Mutating a minibinder against an HxlR-family regulator

The target was a transcriptional regulator of the HxlR family from Actinomycetes, possibly a single domain of the full protein. Its site spanned helices, strands and a proline-rich loop, with charged side chains set among nonpolar patches.

Target sequence: MVPMEGVSQVGAERPQLAVRVLDQQCPRAVFDRVTNRWAVLIFDALSDGPRRFSELTAEVSGISEKMLAQNLRILVRAGLIERCVAPTVPPQVTYSLTTLGSDLTATLHLLVDWVDDHIEPMAQARDRYDAAAS

The starting design was a helical minibinder of 80 residues: PSVIDVIDDIIAIFEGVSSPEEFQAARQKHKEDIGDLFEYAEEIAEKNAERLEDLMEAGKNDKEALIELLRLMKEVLESQ

All structures and outcomes here were computed, and none was measured. Each step made one mutation in the incumbent, the best design so far, and compared the variant with it.

Step 1. Tyr40Leu replaced a ring on the binder's second helix that lay against target Pro91. Predicted engagement with the target faded. The variant had no reliable bound pose, so its contacts were unknown. Aromatic rings stack well on proline, and leucine probably could not supply the same flat face.

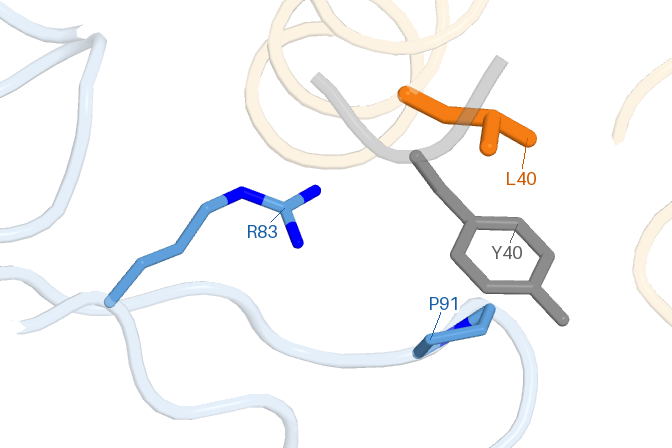
Tyr40Leu near target Arg83 and Pro91, with the variant overlaid on the earlier pose, the old side chain gray, the new one orange and target residues blue. The close-ups each come from a single predicted structure, whose polar contacts are dashed; the text follows the consensus of the predictions, so the two can differ.

Step 2. Phe38Tyr added a hydroxyl to a second-helix ring nestled against target Phe53 and Ala69. The binder was predicted to bind worse, and it could not be placed with confidence. This nonpolar patch may have offered the hydroxyl neither room nor a partner.

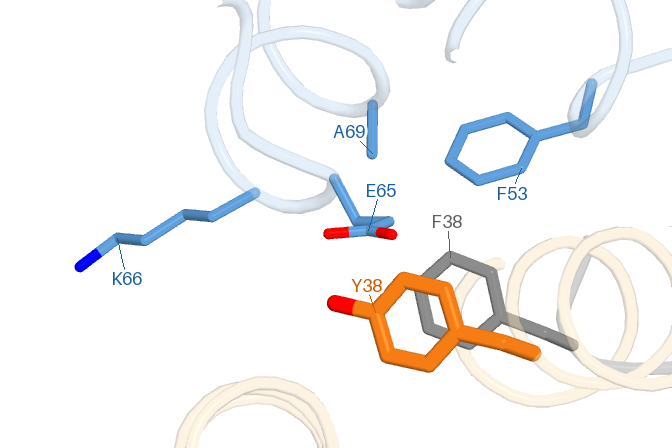
Phe38Tyr with target Phe53, Glu65, Lys66 and Ala69.

Step 3. Glu42Gln neutralized a second-helix side chain that formed a salt bridge with target Arg73. All told, modelled binding was weaker, and no dependable complex emerged. Because glutamine is nearly the same size as glutamate, the lost charge was the likely cause.

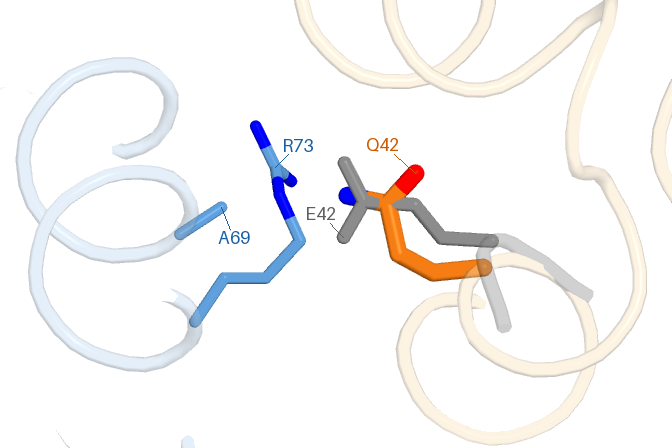
Glu42Gln with target Ala69 and Arg73.

Step 4. Glu57Tyr altered a third-helix residue that hydrogen-bonded to the backbone of target Glu65. Binding was expected to be poorer, and the pose became uncertain. A bulky ring was perhaps unable to approach the backbone as the flexible carboxylate had.

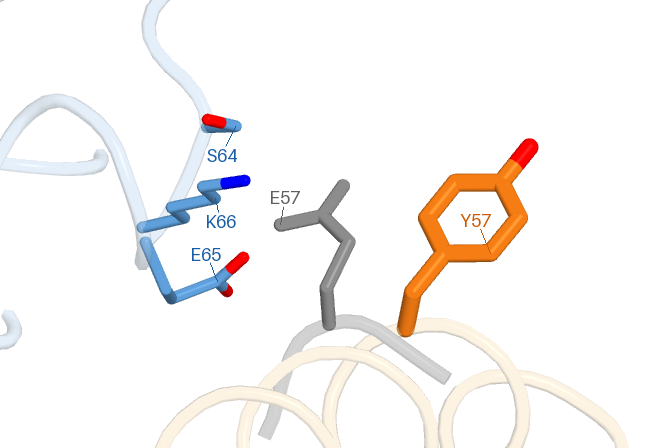
Glu57Tyr with target Ser64, Glu65 and Lys66.

Step 5. Phe38Ile put an aliphatic side chain in place of the ring that touched target Phe53 and Ala69. The substitution reduced predicted affinity and left the docking unresolved. Together with step 2, this suggested that the patch needed both the shape and the nonpolar character of phenylalanine.

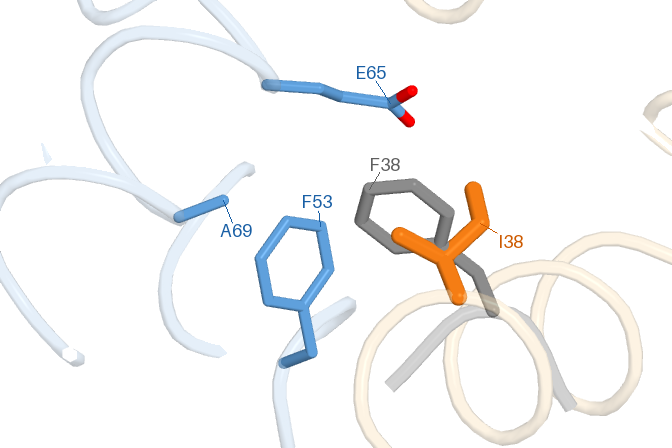
Phe38Ile with target Phe53, Glu65 and Ala69.

Step 6. Glu53Asp shortened a third-helix residue that rested on target Lys66, hydrogen-bonded to Gln70 and paired with Arg73. The variant was modelled to engage less tightly than the incumbent, with no trustworthy pose. The charge was preserved, so aspartate probably lacked the reach to serve these partners.

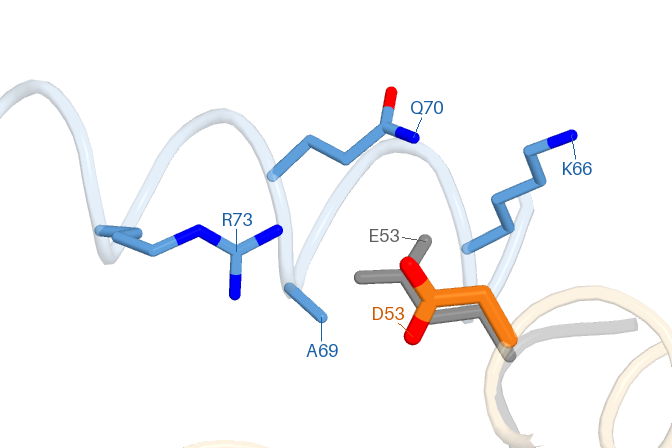
Glu53Asp with target Lys66, Ala69, Gln70 and Arg73.

Step 7. Asp54Ser removed the third-helix carboxylate that formed a salt bridge with target Lys66. Computed engagement weakened, and the binder's position was left in doubt. A short, neutral hydroxyl was presumably a poor replacement for the ion pair.

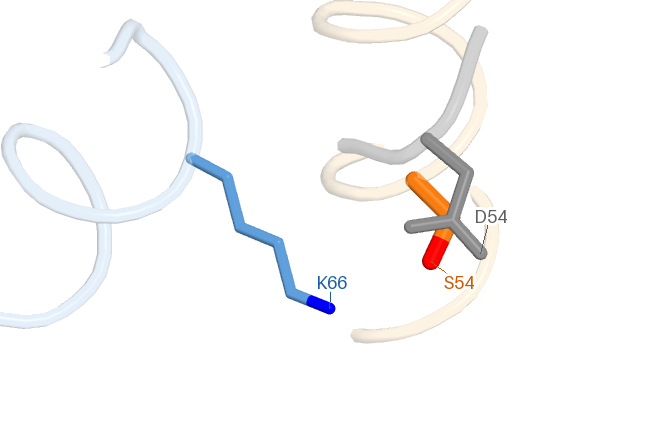
Asp54Ser with target Lys66.

Step 8. Glu43Gln neutralized a second-helix residue that lay against target Arg83 and formed a salt bridge with it. The variant was predicted to bind about as well as the incumbent, which was retained. Gln43 still leaned on Arg83 without the salt bridge, suggesting that this ion pair contributed little.

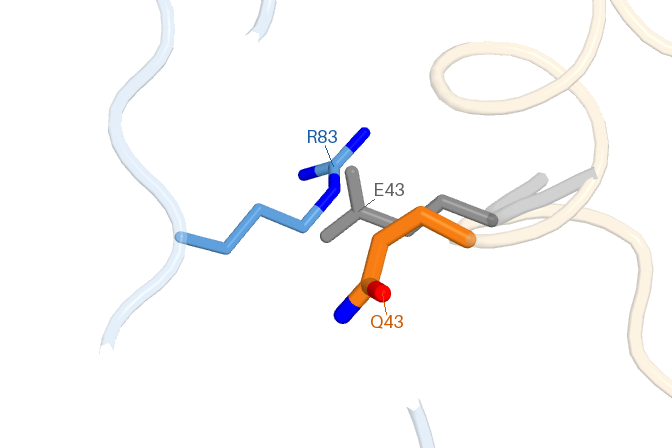
Glu43Gln with target Arg83.

Step 9. Glu39Tyr enlarged a second-helix residue fitted against target Phe53, Val93 and Tyr95. The glutamate hydrogen-bonded to Tyr95, and a backbone hydrogen bond linked it to target Arg83. Overall, predicted binding was weaker, and no convincing pose was found. The ring was probably too large for so enclosed a position.

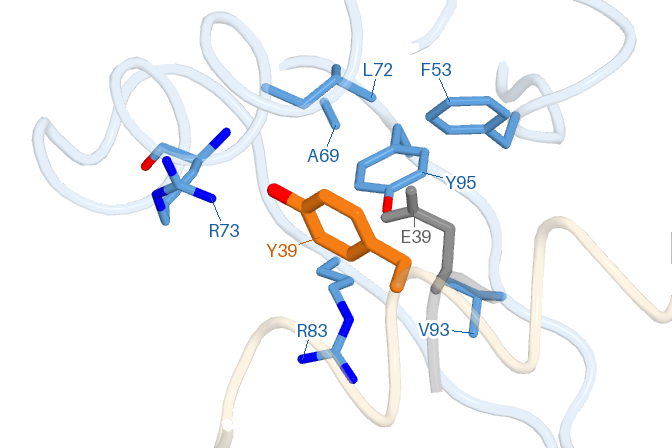
Glu39Tyr with target Phe53, Ala69, Leu72, Arg73, Arg83, Val93 and Tyr95.

Step 10. Arg27Phe exchanged the second-helix partner in a salt bridge with target Glu65 for an aromatic residue. Binding was expected to suffer, and the complex could not be modelled reliably. The likely reason was that phenylalanine offered the acidic side chain no countercharge.

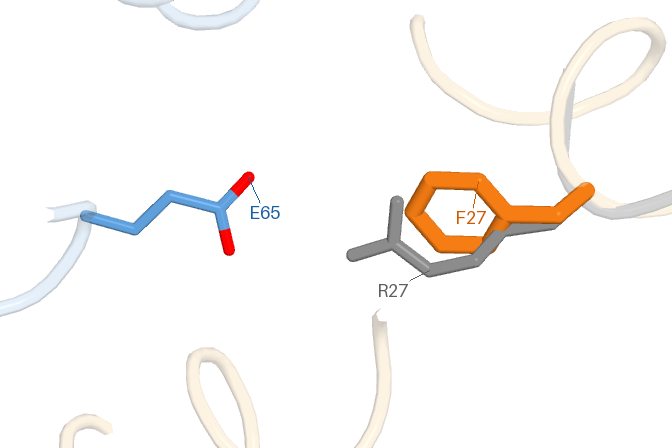
Arg27Phe near target Glu65, with the variant overlaid on the earlier pose.

Step 11. Val6Met lengthened a first-helix side chain that touched target Pro90. The substitution lowered computed affinity and gave no well-defined binding mode. Compact valine may have fitted beside the loop more neatly than the long, flexible methionine could.

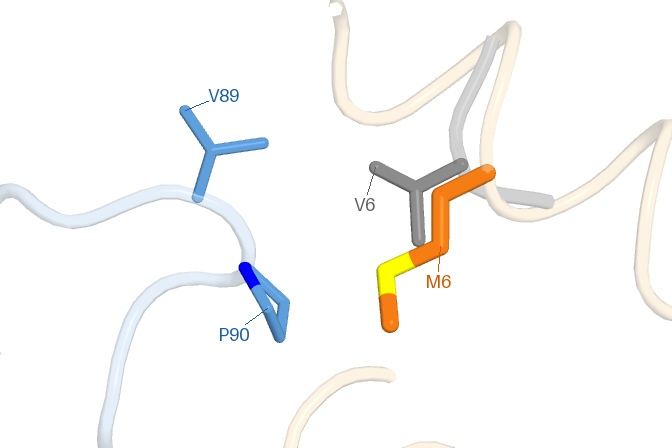
Val6Met with target Val89 and Pro90.

Step 12. Asp36Phe replaced a second-helix residue that paired with target Arg52, lay against Gln92 and hydrogen-bonded to the Val93 backbone. The variant was predicted to hold the target less tightly than the incumbent, and its placement was uncertain. Phenylalanine could make neither polar interaction and may also have crowded the loop.

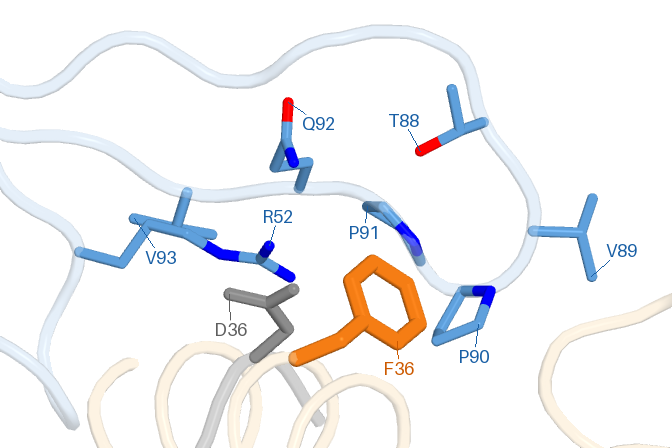
Asp36Phe near target Arg52 and residues Thr88 through Val93, with the variant overlaid on the earlier pose.

Step 13. Val3Thr exchanged a methyl group for a hydroxyl on a first-helix residue touching target Pro91. Predicted engagement intensified greatly, and the variant became the incumbent. Thr3 lay against both Pro90 and Pro91. It may have kept valine's branched shape while better suiting a partly exposed position, although the added contact hardly explained so large a gain.

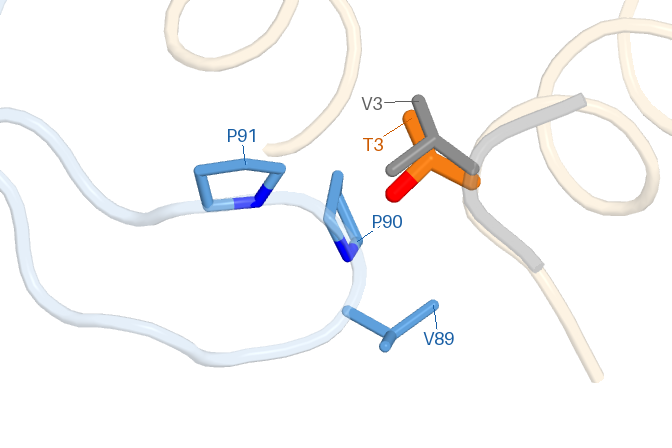
Val3Thr with target Val89, Pro90 and Pro91.

Step 14. Asp33Asn neutralized a second-helix residue resting on target Pro90. The binder was predicted to bind worse than the Thr3 incumbent. Asn33 kept the proline contact, but binder Glu57 now sat close to the like-charged target Glu65. That repulsion may have contributed, though its link to the mutation was unclear.

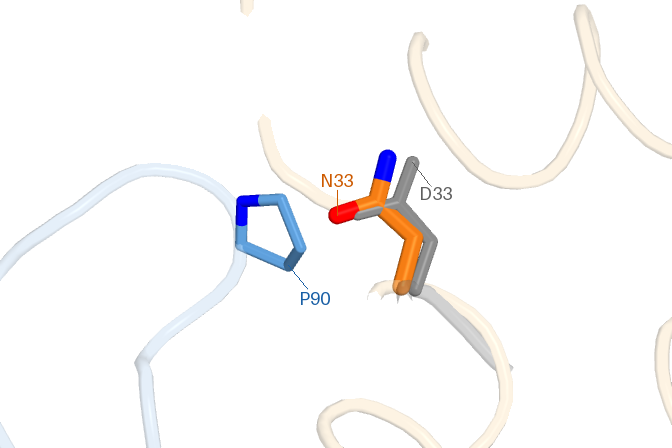
Asp33Asn with target Pro90.

Step 15. Glu43Gly removed a side chain that, in the incumbent, lay against target Arg83 without a salt bridge. All told, modelled binding was stronger, and this variant became the incumbent. Gly43 only grazed Arg83, and binder Glu57 lost its hydrogen bond to the target Glu65 backbone. These losses did not explain the gain, but as in step 8, the glutamate appeared dispensable.

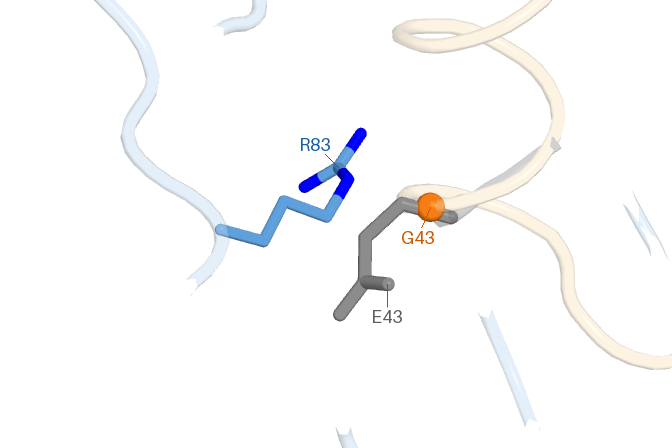
Glu43Gly with target Arg83.

Step 16. Pro1Asn changed the binder's first residue, which lay outside the helices and only brushed target Val89. Binding was expected to be poorer, so the incumbent stood. Asn1 made no persistent contact with the target. So faint a contact explained little, though proline's rigidity may have helped order the terminus.

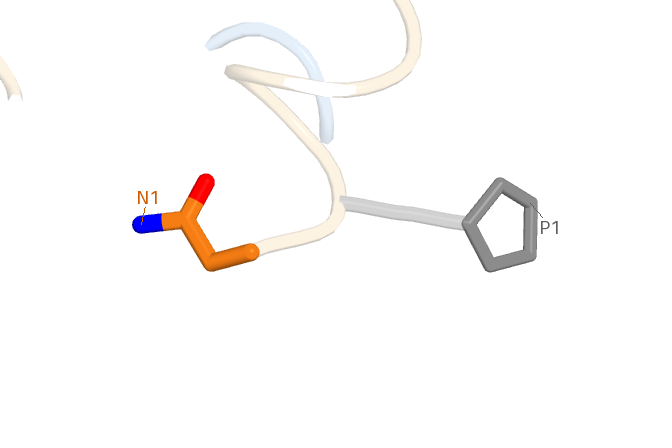
Pro1Asn, with the earlier binder overlaid on the new pose and no target residue near enough to be drawn.

Step 17. Glu39Gln neutralized the residue held among target Phe53, Val93 and Tyr95 and hydrogen-bonded to Tyr95 and Arg83. The substitution enhanced predicted affinity and was kept. Gln39 preserved all these contacts. Elsewhere, binder Asp36 regained its hydrogen bond to the target Val93 backbone, binder Glu42 settled against target Arg73, and binder Glu57 bonded to the target Lys66 backbone. An amide probably cost less to bury than a carboxylate, while retaining a fit that tyrosine would have spoiled.

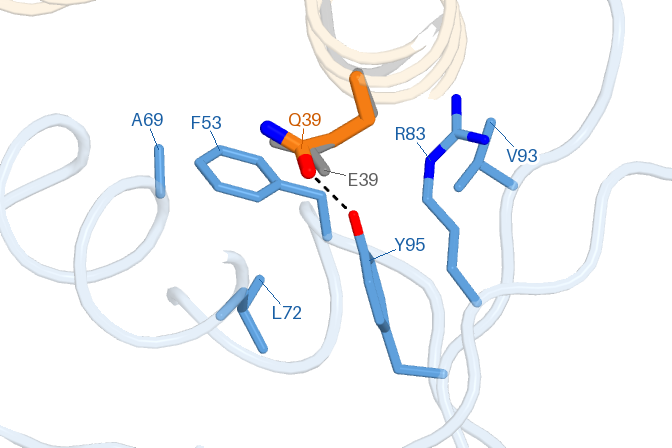
Glu39Gln with target Phe53, Ala69, Leu72, Arg83, Val93 and Tyr95.

The best design overall carried Val3Thr, Glu39Gln and Glu43Gly. It had a confidently modelled interface and was predicted to bind far better than the starting design.

Final sequence: PSTIDVIDDIIAIFEGVSSPEEFQAARQKHKEDIGDLFQYAEGIAEKNAERLEDLMEAGKNDKEALIELLRLMKEVLESQ

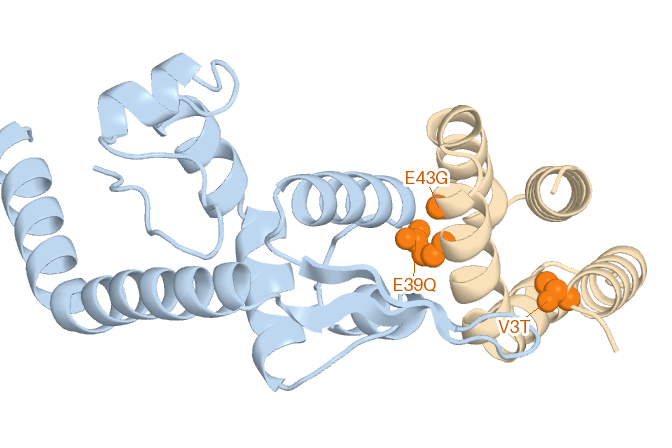
The final complex, with the target pale blue, the binder pale orange and the side chains that differ from the start shown as orange spheres.

The predictions favored a closely fitted core on the binder's second helix, with Phe38 against target Phe53 and Ala69, and neutral Gln39 against target Phe53, Val93 and Tyr95. At the target's Pro90 and Pro91, they favored compact Thr3 and Val6, the ring of Tyr40, and aspartate over asparagine at binder position 33. Proline was preferred to asparagine at the binder's first position.

Around this core, the predictions favored complementary charges of suitable reach: binder Asp36 for target Arg52, Glu42 and Glu53 for target Arg73, Asp54 for target Lys66, and Arg27 for target Glu65. Binder Glu57 supplied a hydrogen bond to the target backbone. Target Arg83 needed no acidic partner at binder position 43, where glycine was favored. The changes to avoid, by these predictions, were aromatic rings at binder positions 27, 36, 39 and 57, tyrosine or isoleucine at 38, leucine at 40, methionine at 6, shortening Glu53, and removing the charge at 42 or 54.